Biochemist: Which surface of the target, a DNA-binding helix-turn-helix protein from Lentilactobacillus, does our nanobody cover?

Structural biologist: The first helix and both ends of the chain. Every structure, gain, loss and tie here is computed rather than measured.

Biochemist: The target sequence is MEKISLNEVLAENILIRSQRLGLNLTGLIKKSGLSRNSLSYIRNGHARKIAFLTLEKIAQALECEPYELLKPVDF

The starting nanobody, numbered sequentially, is QVQLQESGGGLVQAGGSLRLSCAASGSISSIYALGWYRQAPGKEREFVAAIYILSLRKYADSVKGRFTISRDNAKNTVYLQMNSLKPEDTAVYYCAVRLPDTPKRAYWGQGTQVTVSS

Backbone model:
Amino acid sequence: MEKISLNEVLAENILIRSQRLGLNLTGLIKKSGLSRNSLSYIRNGHARKIAFLTLEKIAQALECEPYELLKPVDF
Amino acid sequence: QVQLQESGGGLVQAGGSLRLSCAASGSISSIYALGWYRQAPGKEREFVAAIYILSLRKYADSVKGRFTISRDNAKNTVYLQMNSLKPEDTAVYYCAVRLPDTPKRAYWGQGTQVTVSS
């Protein structure tokens, strides 16, 4: 089975779903309530762990369920 | 407008290799994924492989370990390296791209025929 990196899957979801909503980083910061540094680190695929609350805030801002951020966007 | 041009198909013996190319042009600044579908006669079009903007790769189970997807950002081109080809891989292969503004629909190429003989 091909190995899937969850930090990359999460980063891809954030990028794609932000683009769909017309949200830039500033907008995503405002909507999620997360710090710029935290969100940038997660968005660039560098995060190696994430708090459940942080994932929930991102999902709320991106108007999806938290679990959807942990699987690849459909092709 | 997005235009896709596939190339690299042909006739090959089982166990052989082919490399498909798909060049994208037009309004491509926001493509989030590129990939390949295939359609054999009398069957529905099926997913083969995709590569996402941060280089996450996804493969159909039937091609894992044999096919490799890659891209060249300078040429806006996606490649499908197909090794250990089987007669069951015979199909028209279609390049597809996804943009955020049309999440349910893809832009499609014209298709390139791959025929694998015994």

Are aspartate in place of the binder's Ser30 and serine in place of Pro103 a predicted improvement?

Structural biologist: No, roughly equal. Neither this mutant nor the start docks convincingly, so the start remains the running best.

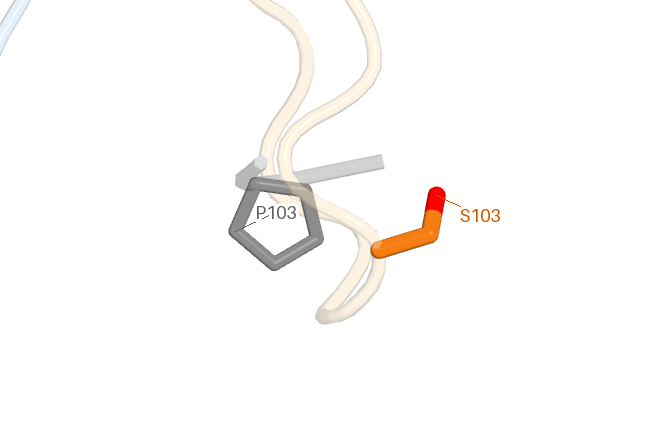
Serine in place of Pro103, old binder overlaid on the new pose, with old side chains gray, new ones orange and target residues blue when close enough, as none is here. Throughout, dashed lines are the polar contacts of just the one model drawn; the text goes by what most predictions agree on, which may be fewer bonds.

Biochemist: Say whether lysine in place of Tyr32 raises predicted binding.

Structural biologist: It lowers it. CDR1 trades an aromatic ring for a charge, but no reliable pose shows why that hurts.

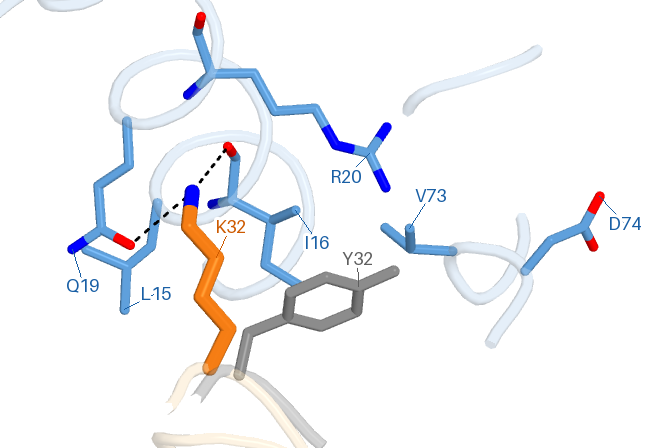
Lysine in place of Tyr32, with target Leu15, Ile16, Gln19 and Arg20.

Biochemist: Classify the modelled effect of isoleucine in place of Ala33.

Structural biologist: Neutral. This extra hydrophobic bulk in CDR1 leaves the docking uncertain.

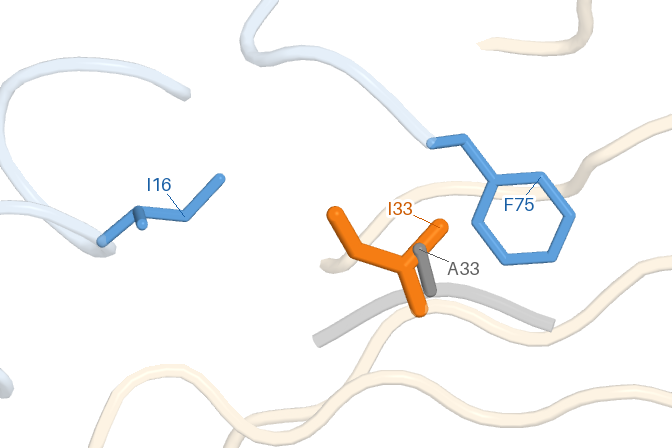
Isoleucine in place of Ala33, with target Ile16 and Phe75.

Biochemist: Is asparagine in place of Leu54 expected to beat the running best?

Structural biologist: No, a step backward. CDR2 loses a nonpolar side chain, though neither pose is firm enough to interpret.

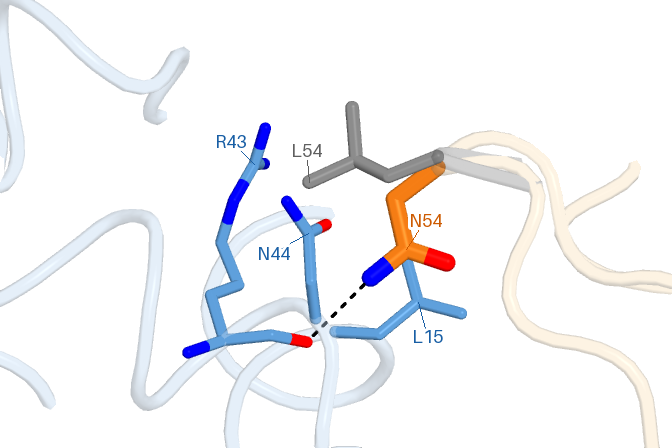
Asparagine in place of Leu54, old binder overlaid on the new pose, with target Leu15, Arg43 and Asn44.

Biochemist: Does predicted binding rise with histidine in place of Ser30, tyrosine in place of Leu34, valine in place of Tyr59 and tryptophan in place of Arg98?

Structural biologist: It falls. The mutations span all three CDRs, and there are still no dependable contacts to explain it.

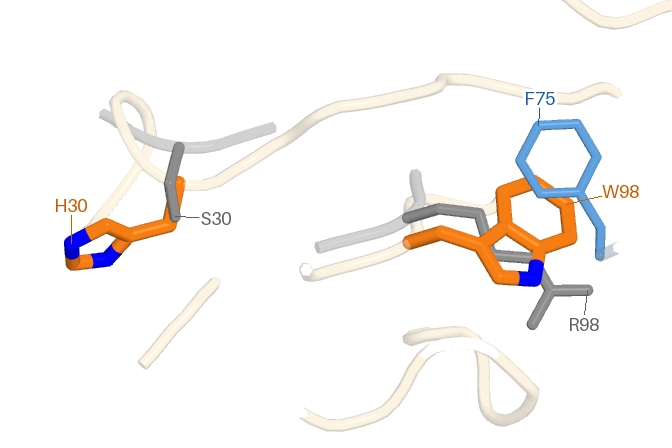
Tryptophan in place of Arg98 and histidine in place of Ser30, with target Phe75.

Biochemist: How would you classify glycine in place of Ser30, with isoleucines in place of Ala33 and Lys58 and leucine in place of Pro103?

Structural biologist: Enhancing, by prediction, and a credible pose emerges. Ile33 rests against target Ile16 and Phe75, and CDR2's Ile58 against target Ile4 and Pro72. Gly30 grazes target Gln19, while Leu103 finds no consistent partner. Matching nonpolar surfaces plausibly helps, but Ile33 alone makes no difference, so credit goes to the set. This becomes the running best.

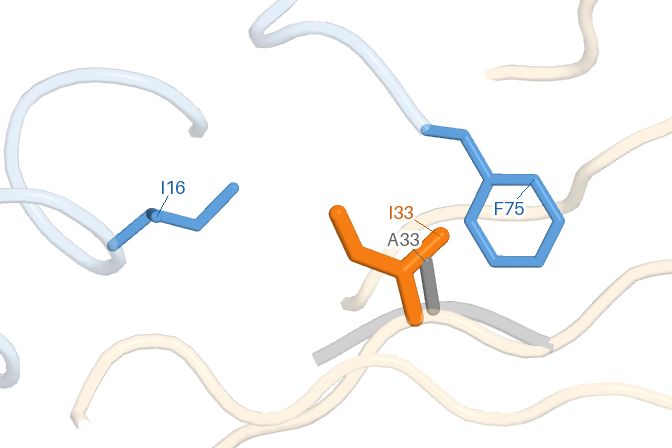
Isoleucine in place of Ala33, with target Ile16 and Phe75.

Biochemist: Are valine in place of Tyr32 and isoleucine in place of Arg98 a predicted improvement on that?

Structural biologist: Yes, and both carry forward. Tyr32 has no lasting contact, whereas Val32 meets target Ile16. In CDR3, Ile98 lies against target Phe75 as arginine does, perhaps profiting from having no charge to bury. Ile33 gains target Val73, although Ile31 leaves target Leu15 and Gln19, and Leu56 leaves target Val9.

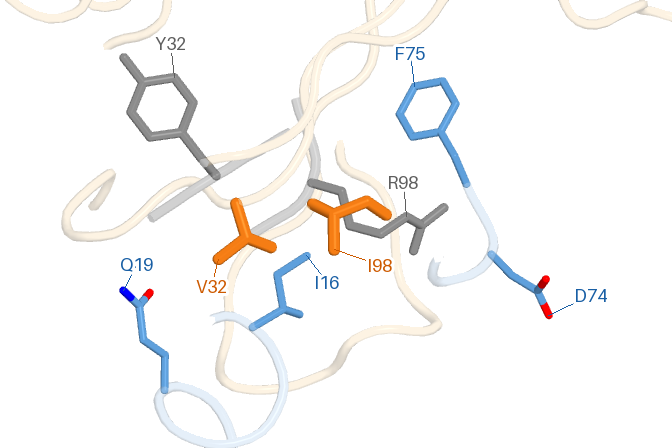
Isoleucine in place of Arg98 and valine in place of Tyr32, with target Ile16, Gln19, Asp74 and Phe75.

Biochemist: Say whether modelled binding rises with alanine in place of Val32, serine in place of Tyr52, lysine in place of Ile53 and isoleucine in place of Ser55.

Structural biologist: It drops sharply, and the pose becomes unreliable. In the running best, Val32 and Ile53 cover target Ile16, and the backbones of Ile53 and Ser55 hydrogen-bond to target Glu12. Tyr52 sits against target Glu12, Pro72 and Val73, bonding to the valine's backbone. Disturbing so much together probably undoes the fit.

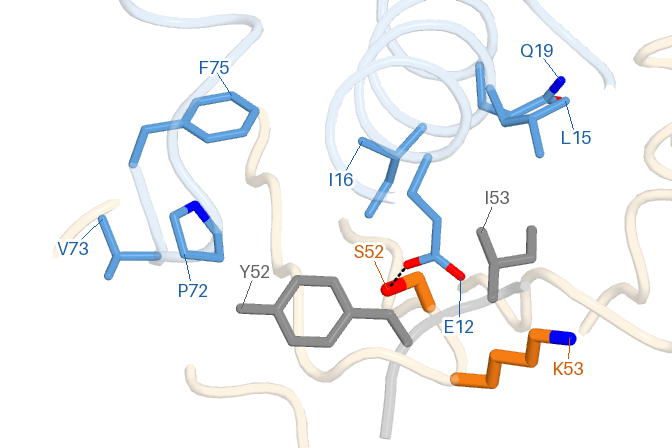
Serine in place of Tyr52 and lysine in place of Ile53, with target Glu12, Leu15, Ile16, Pro72 and Val73.

Biochemist: Classify glutamate in place of Gly30, tryptophan in place of Leu34, isoleucine in place of Leu56 and histidine in place of Pro100.

Structural biologist: Detrimental, in the prediction. Glu30 loses glycine's faint touch on target Gln19, but positions 34 and 100 keep their partners, and Ile56 adds target Val9 to Ile4 and Glu12. These contacts don't explain the decline.

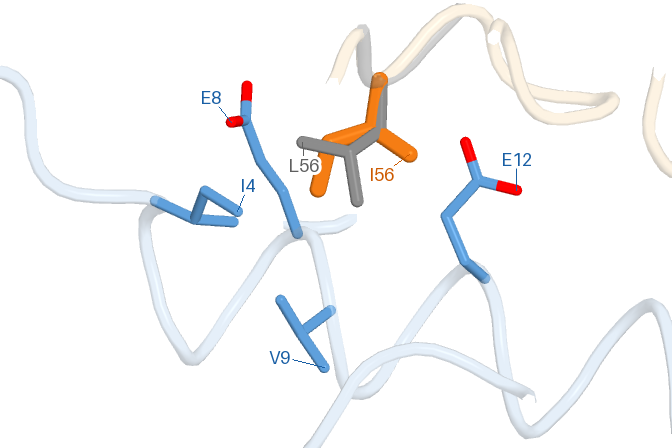
Isoleucine in place of Leu56, with target Ile4, Glu8, Val9 and Glu12.

Biochemist: Is alanine in place of Pro100 predicted to improve on the running best?

Structural biologist: Yes, and it is kept. Both residues touch target Gln19, and Ile33 regains target Ile16, a contact that comes and goes. Removing proline's rigid ring may let CDR3 settle more comfortably.

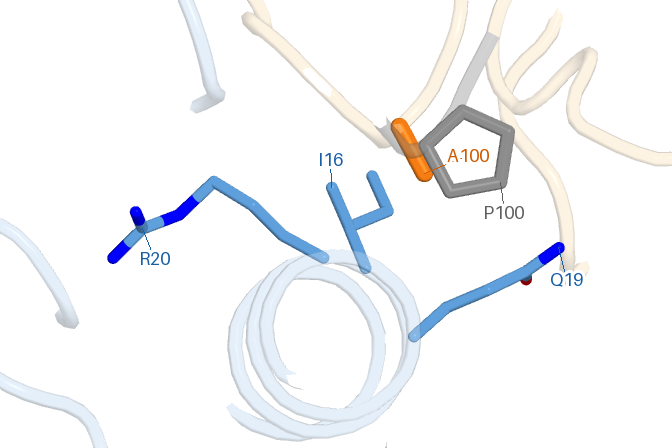
Alanine in place of Pro100, with target Ile16, Gln19 and Arg20.

Biochemist: Do methionine in place of Leu34 and histidine in place of Ala106 raise expected binding?

Structural biologist: They don't; it is flat. Met34, like leucine, only brushes target Phe75. His106 newly reaches that ring and Ala100 reaches target Arg20, but added contacts need not bring a gain.

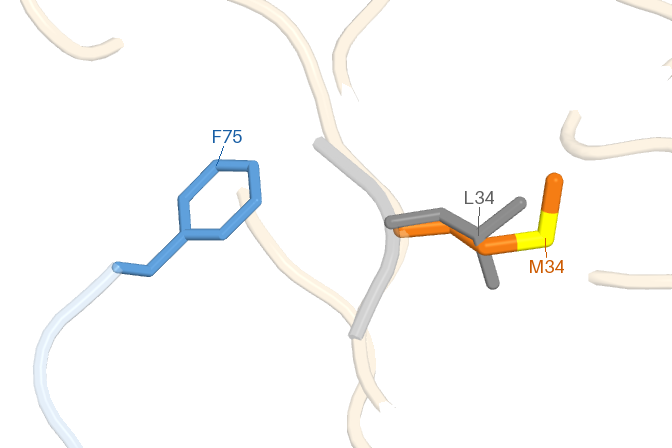
Methionine in place of Leu34, with target Phe75.

Biochemist: Is glutamine in place of Ala100 computed to be enhancing, neutral or detrimental?

Structural biologist: Detrimental. Both meet target Gln19, so the contacts give no reason. Since alanine also beats proline, this spot may prefer something small.

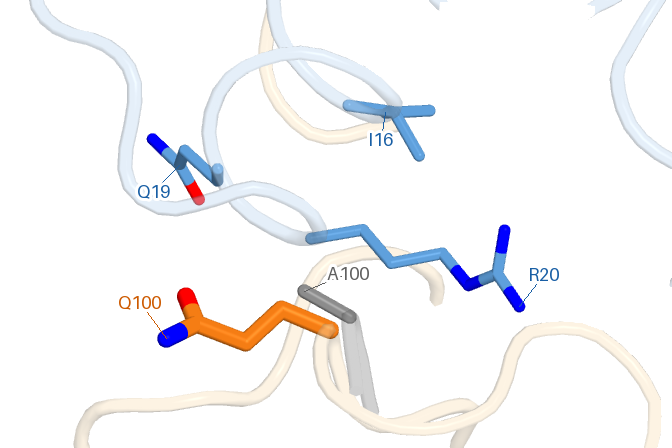
Glutamine in place of Ala100, with target Ile16, Gln19 and Arg20.

Biochemist: Is tyrosine in place of Leu103 a predicted improvement?

Structural biologist: No, a large step backward. In the current running best, this CDR3 leucine nestles against target Ile16 and Arg20. Tyrosine only skims the arginine, and the binder's Ile53 loses Ile16 too. The larger ring probably fits poorly and disturbs neighboring packing.

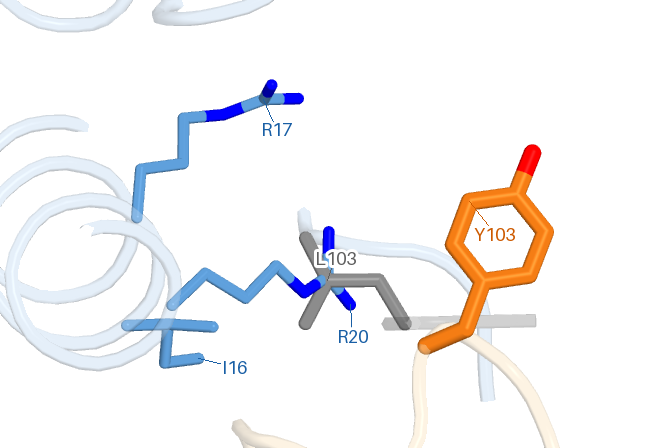
Tyrosine in place of Leu103, with target Ile16, Arg17 and Arg20.

Biochemist: Say whether tyrosine in place of Gly35 and aspartate in place of Leu54 raise predicted binding.

Structural biologist: They lower it greatly, leaving no trustworthy pose. Gly35 just reaches target Phe75, so tyrosine could crowd it. Leu54 lies on target Ala11, Glu12 and Leu15, its backbone bonded to Glu12. Aspartate could repel that glutamate and forfeit nonpolar packing, consistent with asparagine's loss here, but either mutation might be responsible.

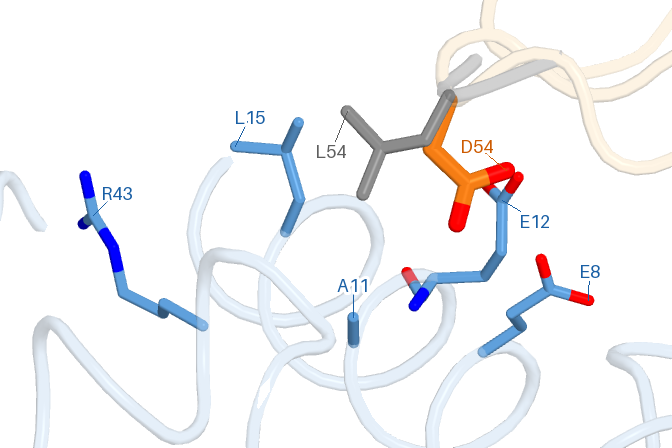
Aspartate in place of Leu54, overlaid on the earlier pose, with target Glu8, Ala11, Glu12, Leu15 and Arg43.

Biochemist: Classify the modelled effect of alanine in place of Ile53 with histidine in place of Ala106.

Structural biologist: Neutral. Ala53 gives up target Ile16 but keeps Leu15 and the backbone bond to Glu12, while His106 again finds target Phe75. The backbone may matter most at 53, unless histidine masks a loss.

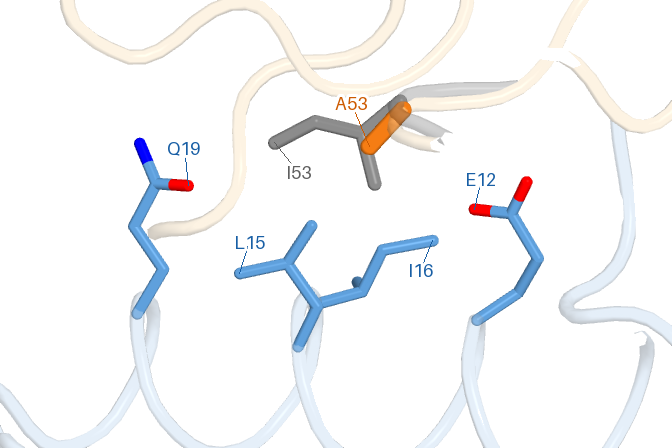
Alanine in place of Ile53, with target Glu12, Leu15, Ile16 and Gln19.

Biochemist: Are asparagine in place of Ile58 and arginine in place of Ala96 expected to beat the running best?

Structural biologist: No, a step backward. Asn58 keeps target Ile4 but loses Pro72, and Ile33 slips off target Ile16. Arg96, in CDR3, stays against target Phe75 and adds a hydrogen bond to its backbone, apparently too little to repay the lost packing.

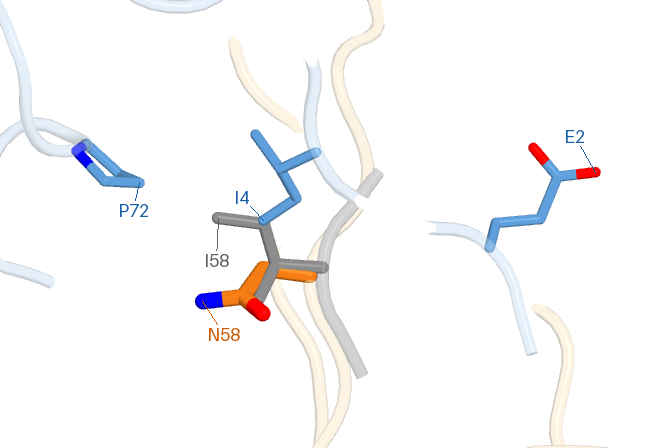
Asparagine in place of Ile58, with target Glu2, Ile4 and Pro72.

Biochemist: Does methionine in place of Leu34, alone, raise predicted binding?

Structural biologist: It doesn't; binding is flat. Either side chain makes only marginal contact with target Phe75, which may explain the tie.

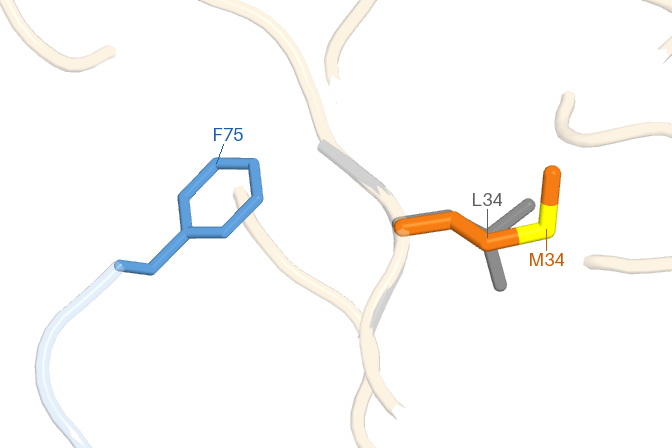
Methionine in place of Leu34, with target Phe75.

Biochemist: Which design is best overall?

Structural biologist: The one with Gly30, Val32, Ile33, Ile58, Ile98, Ala100 and Leu103. It is predicted to be far better than the start, with a moderately confident interface.

Its sequence is QVQLQESGGGLVQAGGSLRLSCAASGSISGIVILGWYRQAPGKEREFVAAIYILSLRIYADSVKGRFTISRDNAKNTVYLQMNSLKPEDTAVYYCAVILADTLKRAYWGQGTQVTVSS

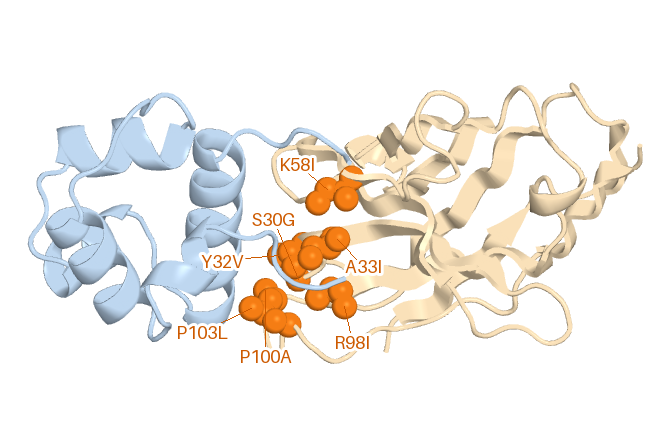
The final complex, target pale blue and binder pale orange, with side chains that differ from the start as orange spheres.

Biochemist: So what does this target want from a binder?

Structural biologist: The predictions favor aliphatic side chains at binder positions 32, 33 and 103 around target Ile16, and at 58 against target Ile4 and Pro72. Target Phe75 is enclosed by the binder's Ile33, Ala50, Ala96, Ile98 and framework Phe47 and Tyr37, which hydrogen-bonds to its backbone. Binder residues 53 to 56 offer backbone hydrogen bonds to target Glu12, with leucine at 54 covering target Leu15 and an aromatic Tyr52 spanning Glu12 and the tail. Position 100 does best with alanine.

The predictions disfavor tyrosine at 103, glutamine at 100, lysine at 32 and polar replacements at 54. Bulk at 35 and polar substitutions at 52, 53, 58 or 96 are also suspect, though they appear only in combinations.